# Side-chain swaps in a nanobody designed against a bacterial endosialidase

Target, a bacterial endosialidase (possibly a single domain): MATVKELLRAEEDGTLSFGDYTLASKTKLDNYEFEGDLYKVKTFSEITKLEKNGMFVYESVPGSAVENFKETEKGVSFQVSAPEDVQFTLELEPESEYEVLIDGESAGKMTTNLSGKLSVSIELNPDENASVNVVKC

Starting nanobody, numbered sequentially along the chain, as is the target: QVQLQESGGGLVQAGGSLRLSCAASGSTFNINAMGWYRQAPGKQREFVAISGITRTRYAGSVKGRFTISRDNAKNTVYLQMNSLEPEDTAVYYCNVINFLDEYWGQGTQVTVSA

The two are predicted to dock like this:
């Protein structure tokens, strides 16, 4: 099972990994310092959510585990795993077009809403890990 | 930057086999996916196969005949092509997704004679 038992950890490559969908009840980690920012994660079987400095970054329903999460001006990259299909939501630049790649294959172009939100549904099975790249057009 | 080196193309008779290789080098710190596309003369480039971290996908026309694999220690992707048909004749292109950037090889010719 590819879960983050620490709930949130920094990787040596400068990415973040977070989420433990095996937890039966909501579990939180606050005030995690990384690169000058404060992170909060909330995770269990029903949800995984990451905030940066009190602001939305990622949310999935149901819960997921995320590895090697990194966001830049060009977009966001991570791997996601869960025992079942999930819908995840990212906050990106408002009213902007992004191309979504799943395992390197385009799933199409999507435009963020006024709040910068972009939601993607992904098929997952136990022991699967999907690579996600969301690239600003 | 990522540099791609393809090899393994050539001429083969129908029913034969070839193995393509593509090695990625340079700033290869987050290779999310590696795969193969092909383009026959007068046709659009089409998907052949791709490997993410744990999942692979194939075009329907090659499923069961082609096998994609990766050697992550060498940042190399392979395409084993069996039971080749004249319709498989094309330039085969390596495709690599490194973080948020997409890279393409120069292509290697595969020709399958009847």
């Amino acid at each position: 099972m590819a879960t983050v038992k620490e709930l949130l950890r920094a990787e040596e490559d400068g990415t973040l990994s977070f989420g433990d969908y095996t937890l039966a009840s909501k579990t939180k980690l606050d005030n995690y310092e990384f690169e000058g920012d404060l992170y909060k994660v909330k995770t269990f079987s029903e949800i995984t959510k990451l905030e940066k400095n009190g602001m939305f970054v990622y949310e999935s329903v149901p819960g997921s585990a995320v590895e090697n999460f990194k966001e830049t001006e060009k977009g966001v990259s991570f791997q996601v795993s869960a025992p079942e299909d999930v819908q995840f939501t990212l906050e990106l630049e408002p009213e902007s077009e992004y191309e979504v790649l799943i395992d390197g294959e385009s799933a199409g172009k999507m435009t963020t809403n006024l709040s910068g939100k972009l939601s993607v549904s992904i098929e997952l099975n136990p022991d699967e890990n999907a690579s996600v790249n969301v690239v600003k057009c | 930057q990522v540099q791609l080196q393809e090899s393994g193309g050539g001429l083969v008779q129908a029913g034969g086999s070839l193995r393509l290789s593509c090695a990625a080098s340079g700033s290869t710190f987050n290779i999310n996916a590696m795969g193969w596309y092909r383009q026959a003369p007068g046709k659009q480039r089409e998907f052949v196969a791709i490997s993410g971290i744990t999942r692979t996908r194939y075009a329907g026309s090659v499923k069961g005949r082609f096998t994609i694999s990766r050697d992550n220690a060498k940042n190399t992707v392979y395409l084993q092509m069996n039971s080749l048909e004249p319709e498989d004749t094309a330039v085969y292109y390596c495709n690599v997704i490194n973080f948020l950037d997409e890279y393409w090889g120069q292509g290697t010719q595969v020709t399958v004679s009847a």

All structures and binding effects described here were computed, and none was measured in a laboratory.

## 1. F to G at position 99

Swapping F to G at position 99 probably impaired binding. In the starting binder, this CDR3 ring lay against target K70, T72 and S77, while its backbone hydrogen-bonded to target N133. Glycine offers no side chain for such packing, and the variant could not be placed reliably on the target.

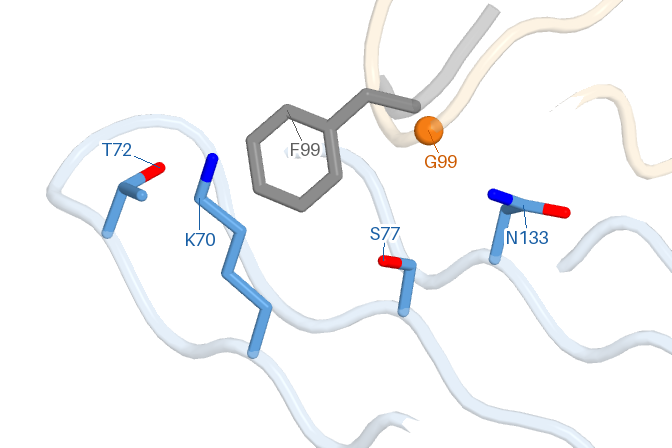
F to G at binder position 99 near target K70, T72, S77 and N133, with the old side chain gray, the new residue orange and target residues blue. Here and below, any dashes link polar atoms that lie close in one sampled model; the text goes by what most predictions agree on, which may be fewer bonds.

## 2. N to S at position 32

Introducing N to S at position 32 increased the binder's predicted affinity. The CDR1 asparagine had hydrogen-bonded to target S77 and N133 and rested against S131 and N133. Serine kept a bond to N133 and made a backbone hydrogen bond to S131, suggesting that a shorter side chain let the loop settle against this strand. This became the best design so far.

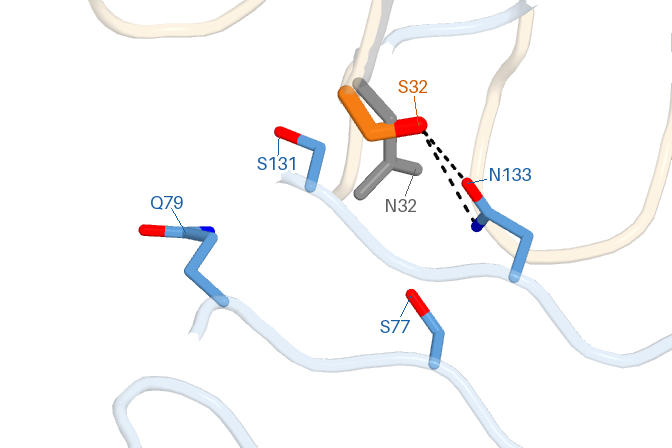
N to S at binder position 32, with target S77, S131 and N133.

## 3. G to Q at position 52

The predicted consequence of G to Q at position 52 was a large loss in binding. The CDR2 glycine had only grazed target D103, and the variant had no dependable bound arrangement. Glutamine may have lacked room or disturbed the loop's shape.

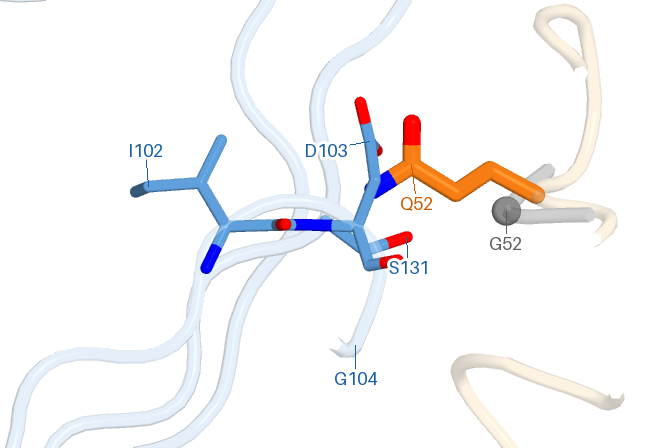
G to Q at binder position 52, overlaid on the earlier design's pose, with target I102, D103, G104 and S131.

## 4. F to N at position 99

Swapping F to N at position 99 probably impaired binding severely. Asparagine retained the backbone hydrogen bond to target N133 but none of the packing on K70, T72 and S77. Binder L100 also lost target V135, although binder F29 reached target D13. A small polar group apparently could not replace the ring's broad surface.

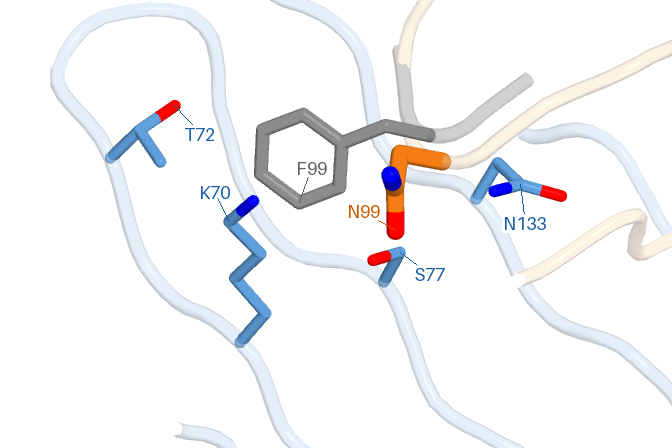
F to N at binder position 99, with target K70, T72, S77 and N133.

## 5. I to G at position 53

Introducing I to G at position 53 raised the modelled affinity. The CDR2 isoleucine had pressed against target Q79 and N129, whereas glycine only brushed D103, N129, A130 and S131. Binder T54 traded packing on target N129 for additional backbone hydrogen bonds to it, and binder R55 gained contact with the same residue. Removing the branched side chain may have let the two backbones pair more closely. The swap was carried forward.

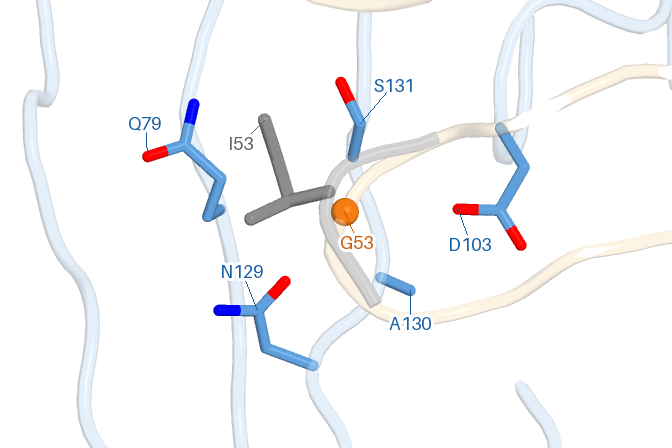
I to G at binder position 53, with target Q79, N129, A130 and S131.

## 6. N to H at position 30

For N to H at position 30, the computed result was a gain in binding. Asparagine had made only glancing contact with target S77 and Q79. Histidine hydrogen-bonded to target D13 and lay against D13 and N68, while binder F29 gained packing on target D13 and K70. A ring that can also donate a hydrogen bond plausibly suited this acidic spot. The best design so far now carried H30, S32 and G53.

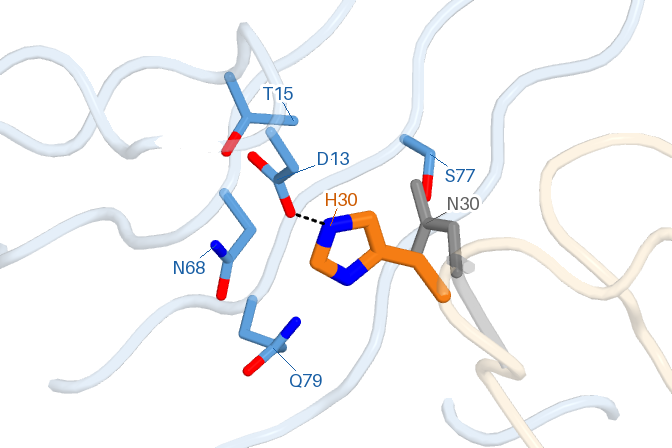
N to H at binder position 30, with target D13, N68, S77 and Q79.

## 7. F to Y at position 29

Swapping F to Y at position 29 probably weakened binding. The CDR1 phenylalanine had rested on target D13, T15 and K70, but tyrosine held no consistent contact. Its added hydroxyl may have been hard to accommodate there.

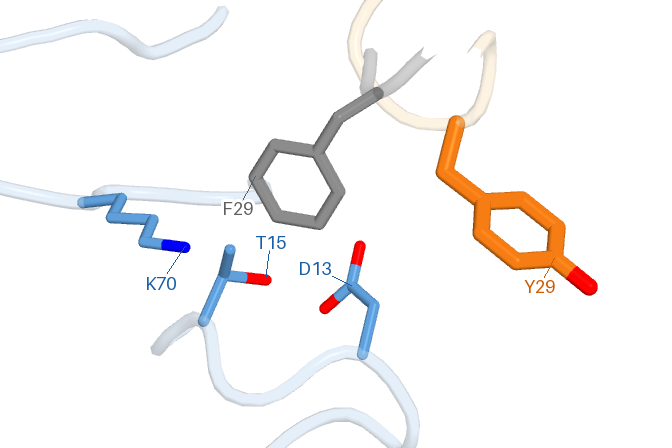
F to Y at binder position 29, with target D13, T15 and K70.

## 8. L to R at position 100

Introducing L to R at position 100 sharply decreased the predicted affinity. The CDR3 leucine had nestled against target K74, G75, V76 and V135, and the arginine variant yielded no reliable complex. A long, positively charged side chain presumably suited neither the nonpolar valines nor the nearby lysine.

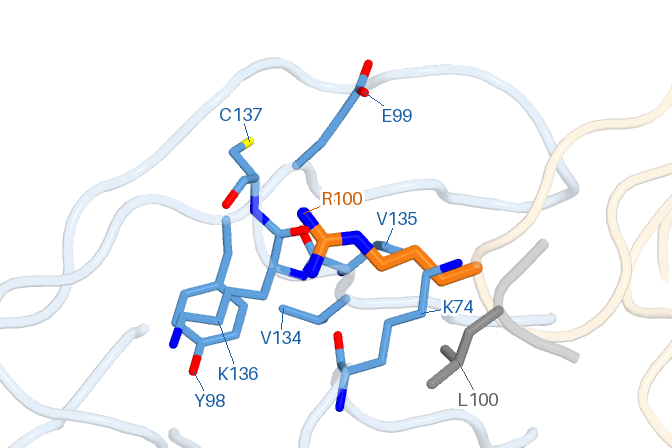
L to R at binder position 100, overlaid on the earlier design's pose, with target K74, V134, V135 and K136.

## 9. S to E at position 32

The modelled effect of S to E at position 32 was a large loss in binding. Glutamate kept the backbone bond to target S131 and added hydrogen bonds to S77 and S131, but merely rested against N133, to which serine had bonded. Binder H30 lost its hold on target D13, and binder F29 lost target K70. As with asparagine, a side chain longer than serine seemed to seat CDR1 less well.

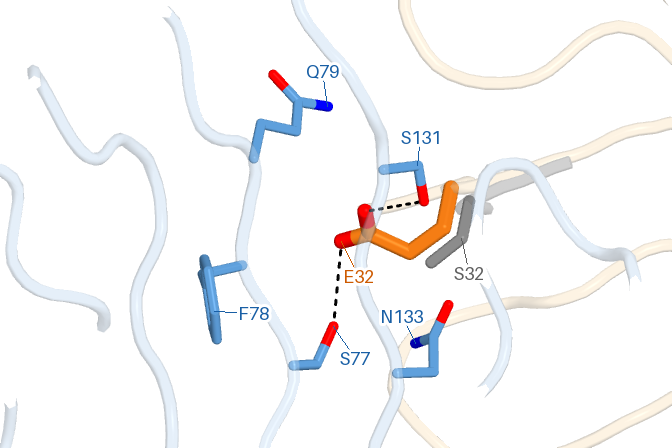
S to E at binder position 32, with target S77, S131 and N133.

## 10. T to Q at position 54

Swapping T to Q at position 54 probably made little difference to binding, and threonine was retained. Glutamine preserved the hydrogen bonds to target N129 and added packing on E128 and N129. Each bond involved a backbone on one or both sides, which may explain why the side chain mattered little.

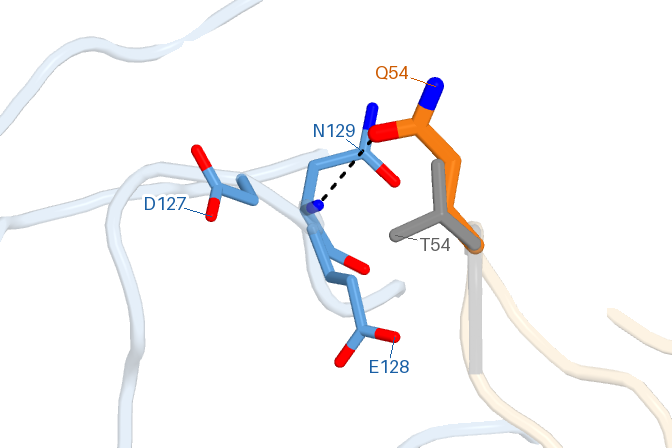
T to Q at binder position 54, with target D127, E128 and N129.

## 11. R to H at position 57

Introducing R to H at position 57 left the expected affinity about the same, and arginine stayed. Its salt bridge from CDR2 to target E105 gave way to a hydrogen bond and packing between histidine and target D103. Binder G53 also lost a backbone bond to target S131. Contact with one acidic residue apparently compensated for losing the other.

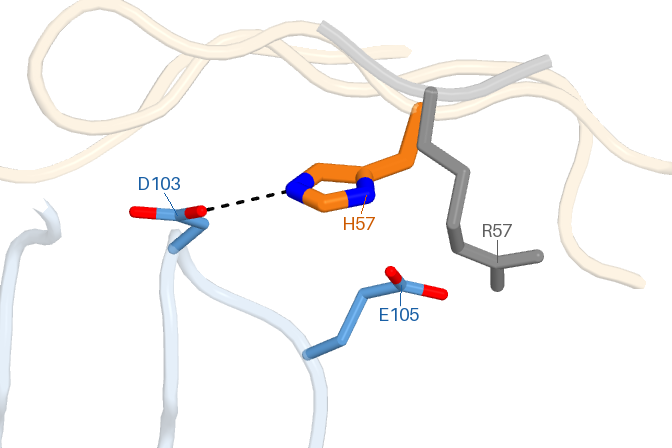
R to H at binder position 57, with target D103 and E105.

## 12. H to G at position 30

The predicted consequence of H to G at position 30 was a large loss in binding. Glycine made no lasting contact where histidine had engaged target D13 and N68. Binder F29 lost target K70, and binder G53 lost its backbone bond to target S131. The histidine therefore seemed to steady the interface beyond its own contacts.

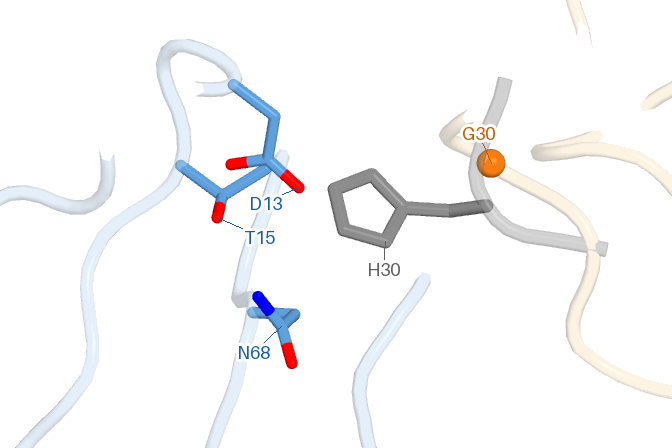
H to G at binder position 30, with target D13, T15 and N68.

## 13. F to Y at position 99

Swapping F to Y at position 99 probably impaired binding. Tyrosine kept target K70 and the backbone bond to N133 and added hydrogen bonds to D13 and S77, but no longer packed on T72 or S77. Binder S32 and L100 gained contacts with target S77, and binder I97 with target G104. However, binder H30 lost target D13 and binder F29 lost target K70, suggesting that the hydroxyl competed with CDR1 for the aspartate.

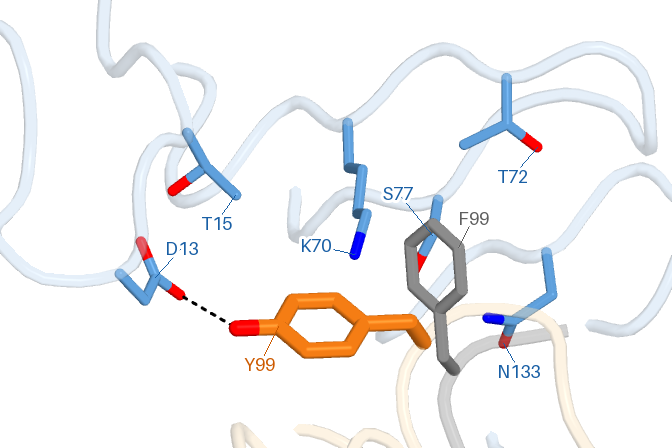
F to Y at binder position 99, with target D13, K70, T72, S77 and N133.

## 14. I to V at position 50

Introducing I to V at position 50 left the computed affinity essentially unchanged, so isoleucine was kept. This CDR2 residue had touched target G104 and E105, and the shorter valine reached only E105. The contact with G104 appeared to contribute little.

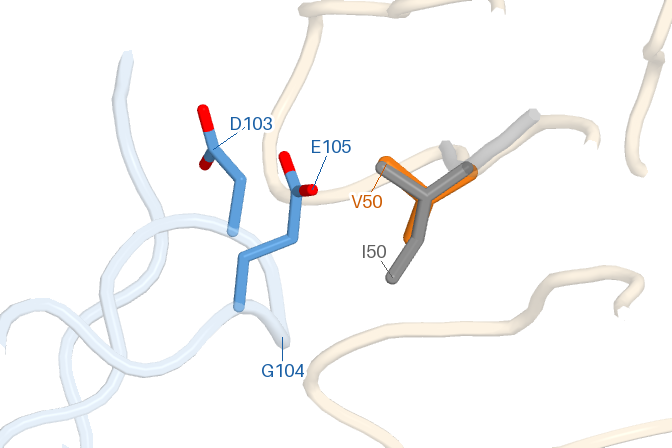
I to V at binder position 50, with target D103, G104 and E105.

## 15. F to I at position 99

For F to I at position 99, the predicted result was a large loss in binding. Isoleucine packed only on target K70, forfeiting T72, S77 and the backbone bond to N133. Binder H30 shifted from target D13 to Q79, and binder F29 lost target K70, although binder S32 and L100 gained target S77. Hydrophobicity alone seemed insufficient, as phenylalanine's flat, unsubstituted ring outperformed every replacement tried.

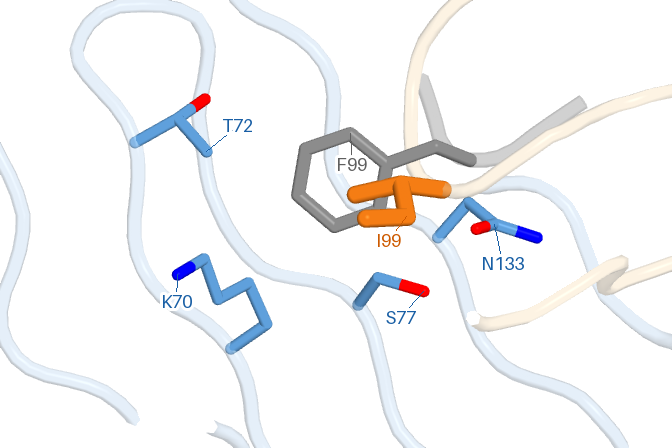
F to I at binder position 99, with target K70, T72, S77 and N133.

## The best design and the target's preferences

The best design overall combined N to H at position 30, N to S at position 32 and I to G at position 53. Its interface was modelled with confidence, and it was predicted to bind far better than the starting nanobody.

Final nanobody: QVQLQESGGGLVQAGGSLRLSCAASGSTFHISAMGWYRQAPGKQREFVAISGGTRTRYAGSVKGRFTISRDNAKNTVYLQMNSLEPEDTAVYYCNVINFLDEYWGQGTQVTVSA

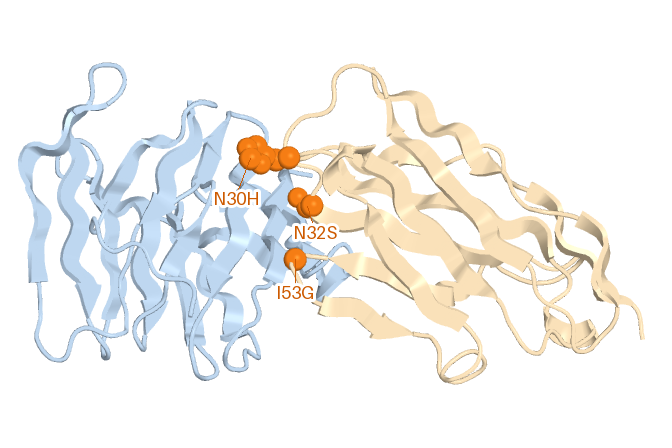
The whole final complex, with the target pale blue, the binder pale orange and the side chains that differ from the start as orange spheres.

The predictions favored an interface carried by binder F99 on target K70, T72 and S77, and by nonpolar binder L100 beside target V76 and V135. In CDR1, they favored phenylalanine at position 29 and a hydrogen-bonding histidine at position 30, both against target D13. Small residues were preferred near target D103 and the N129 to N133 stretch: serine at binder position 32 and glycine at 52 and 53.

Binder positions 50, 54 and 57 each tolerated the one alternative tried. Salt bridges from binder R55 to target D103 and E128, and from binder D101 to target K74, were present in the final model, but their importance was untested, as was that of binder I97 against target L101.

The predictions argued against bulk at binder positions 32 and 52, positive charge at 100, tyrosine at 29 or 99, and removal of the rings at 30 or 99. They also disfavored new hydrogen bonds gained at the cost of binder H30's hold on target D13.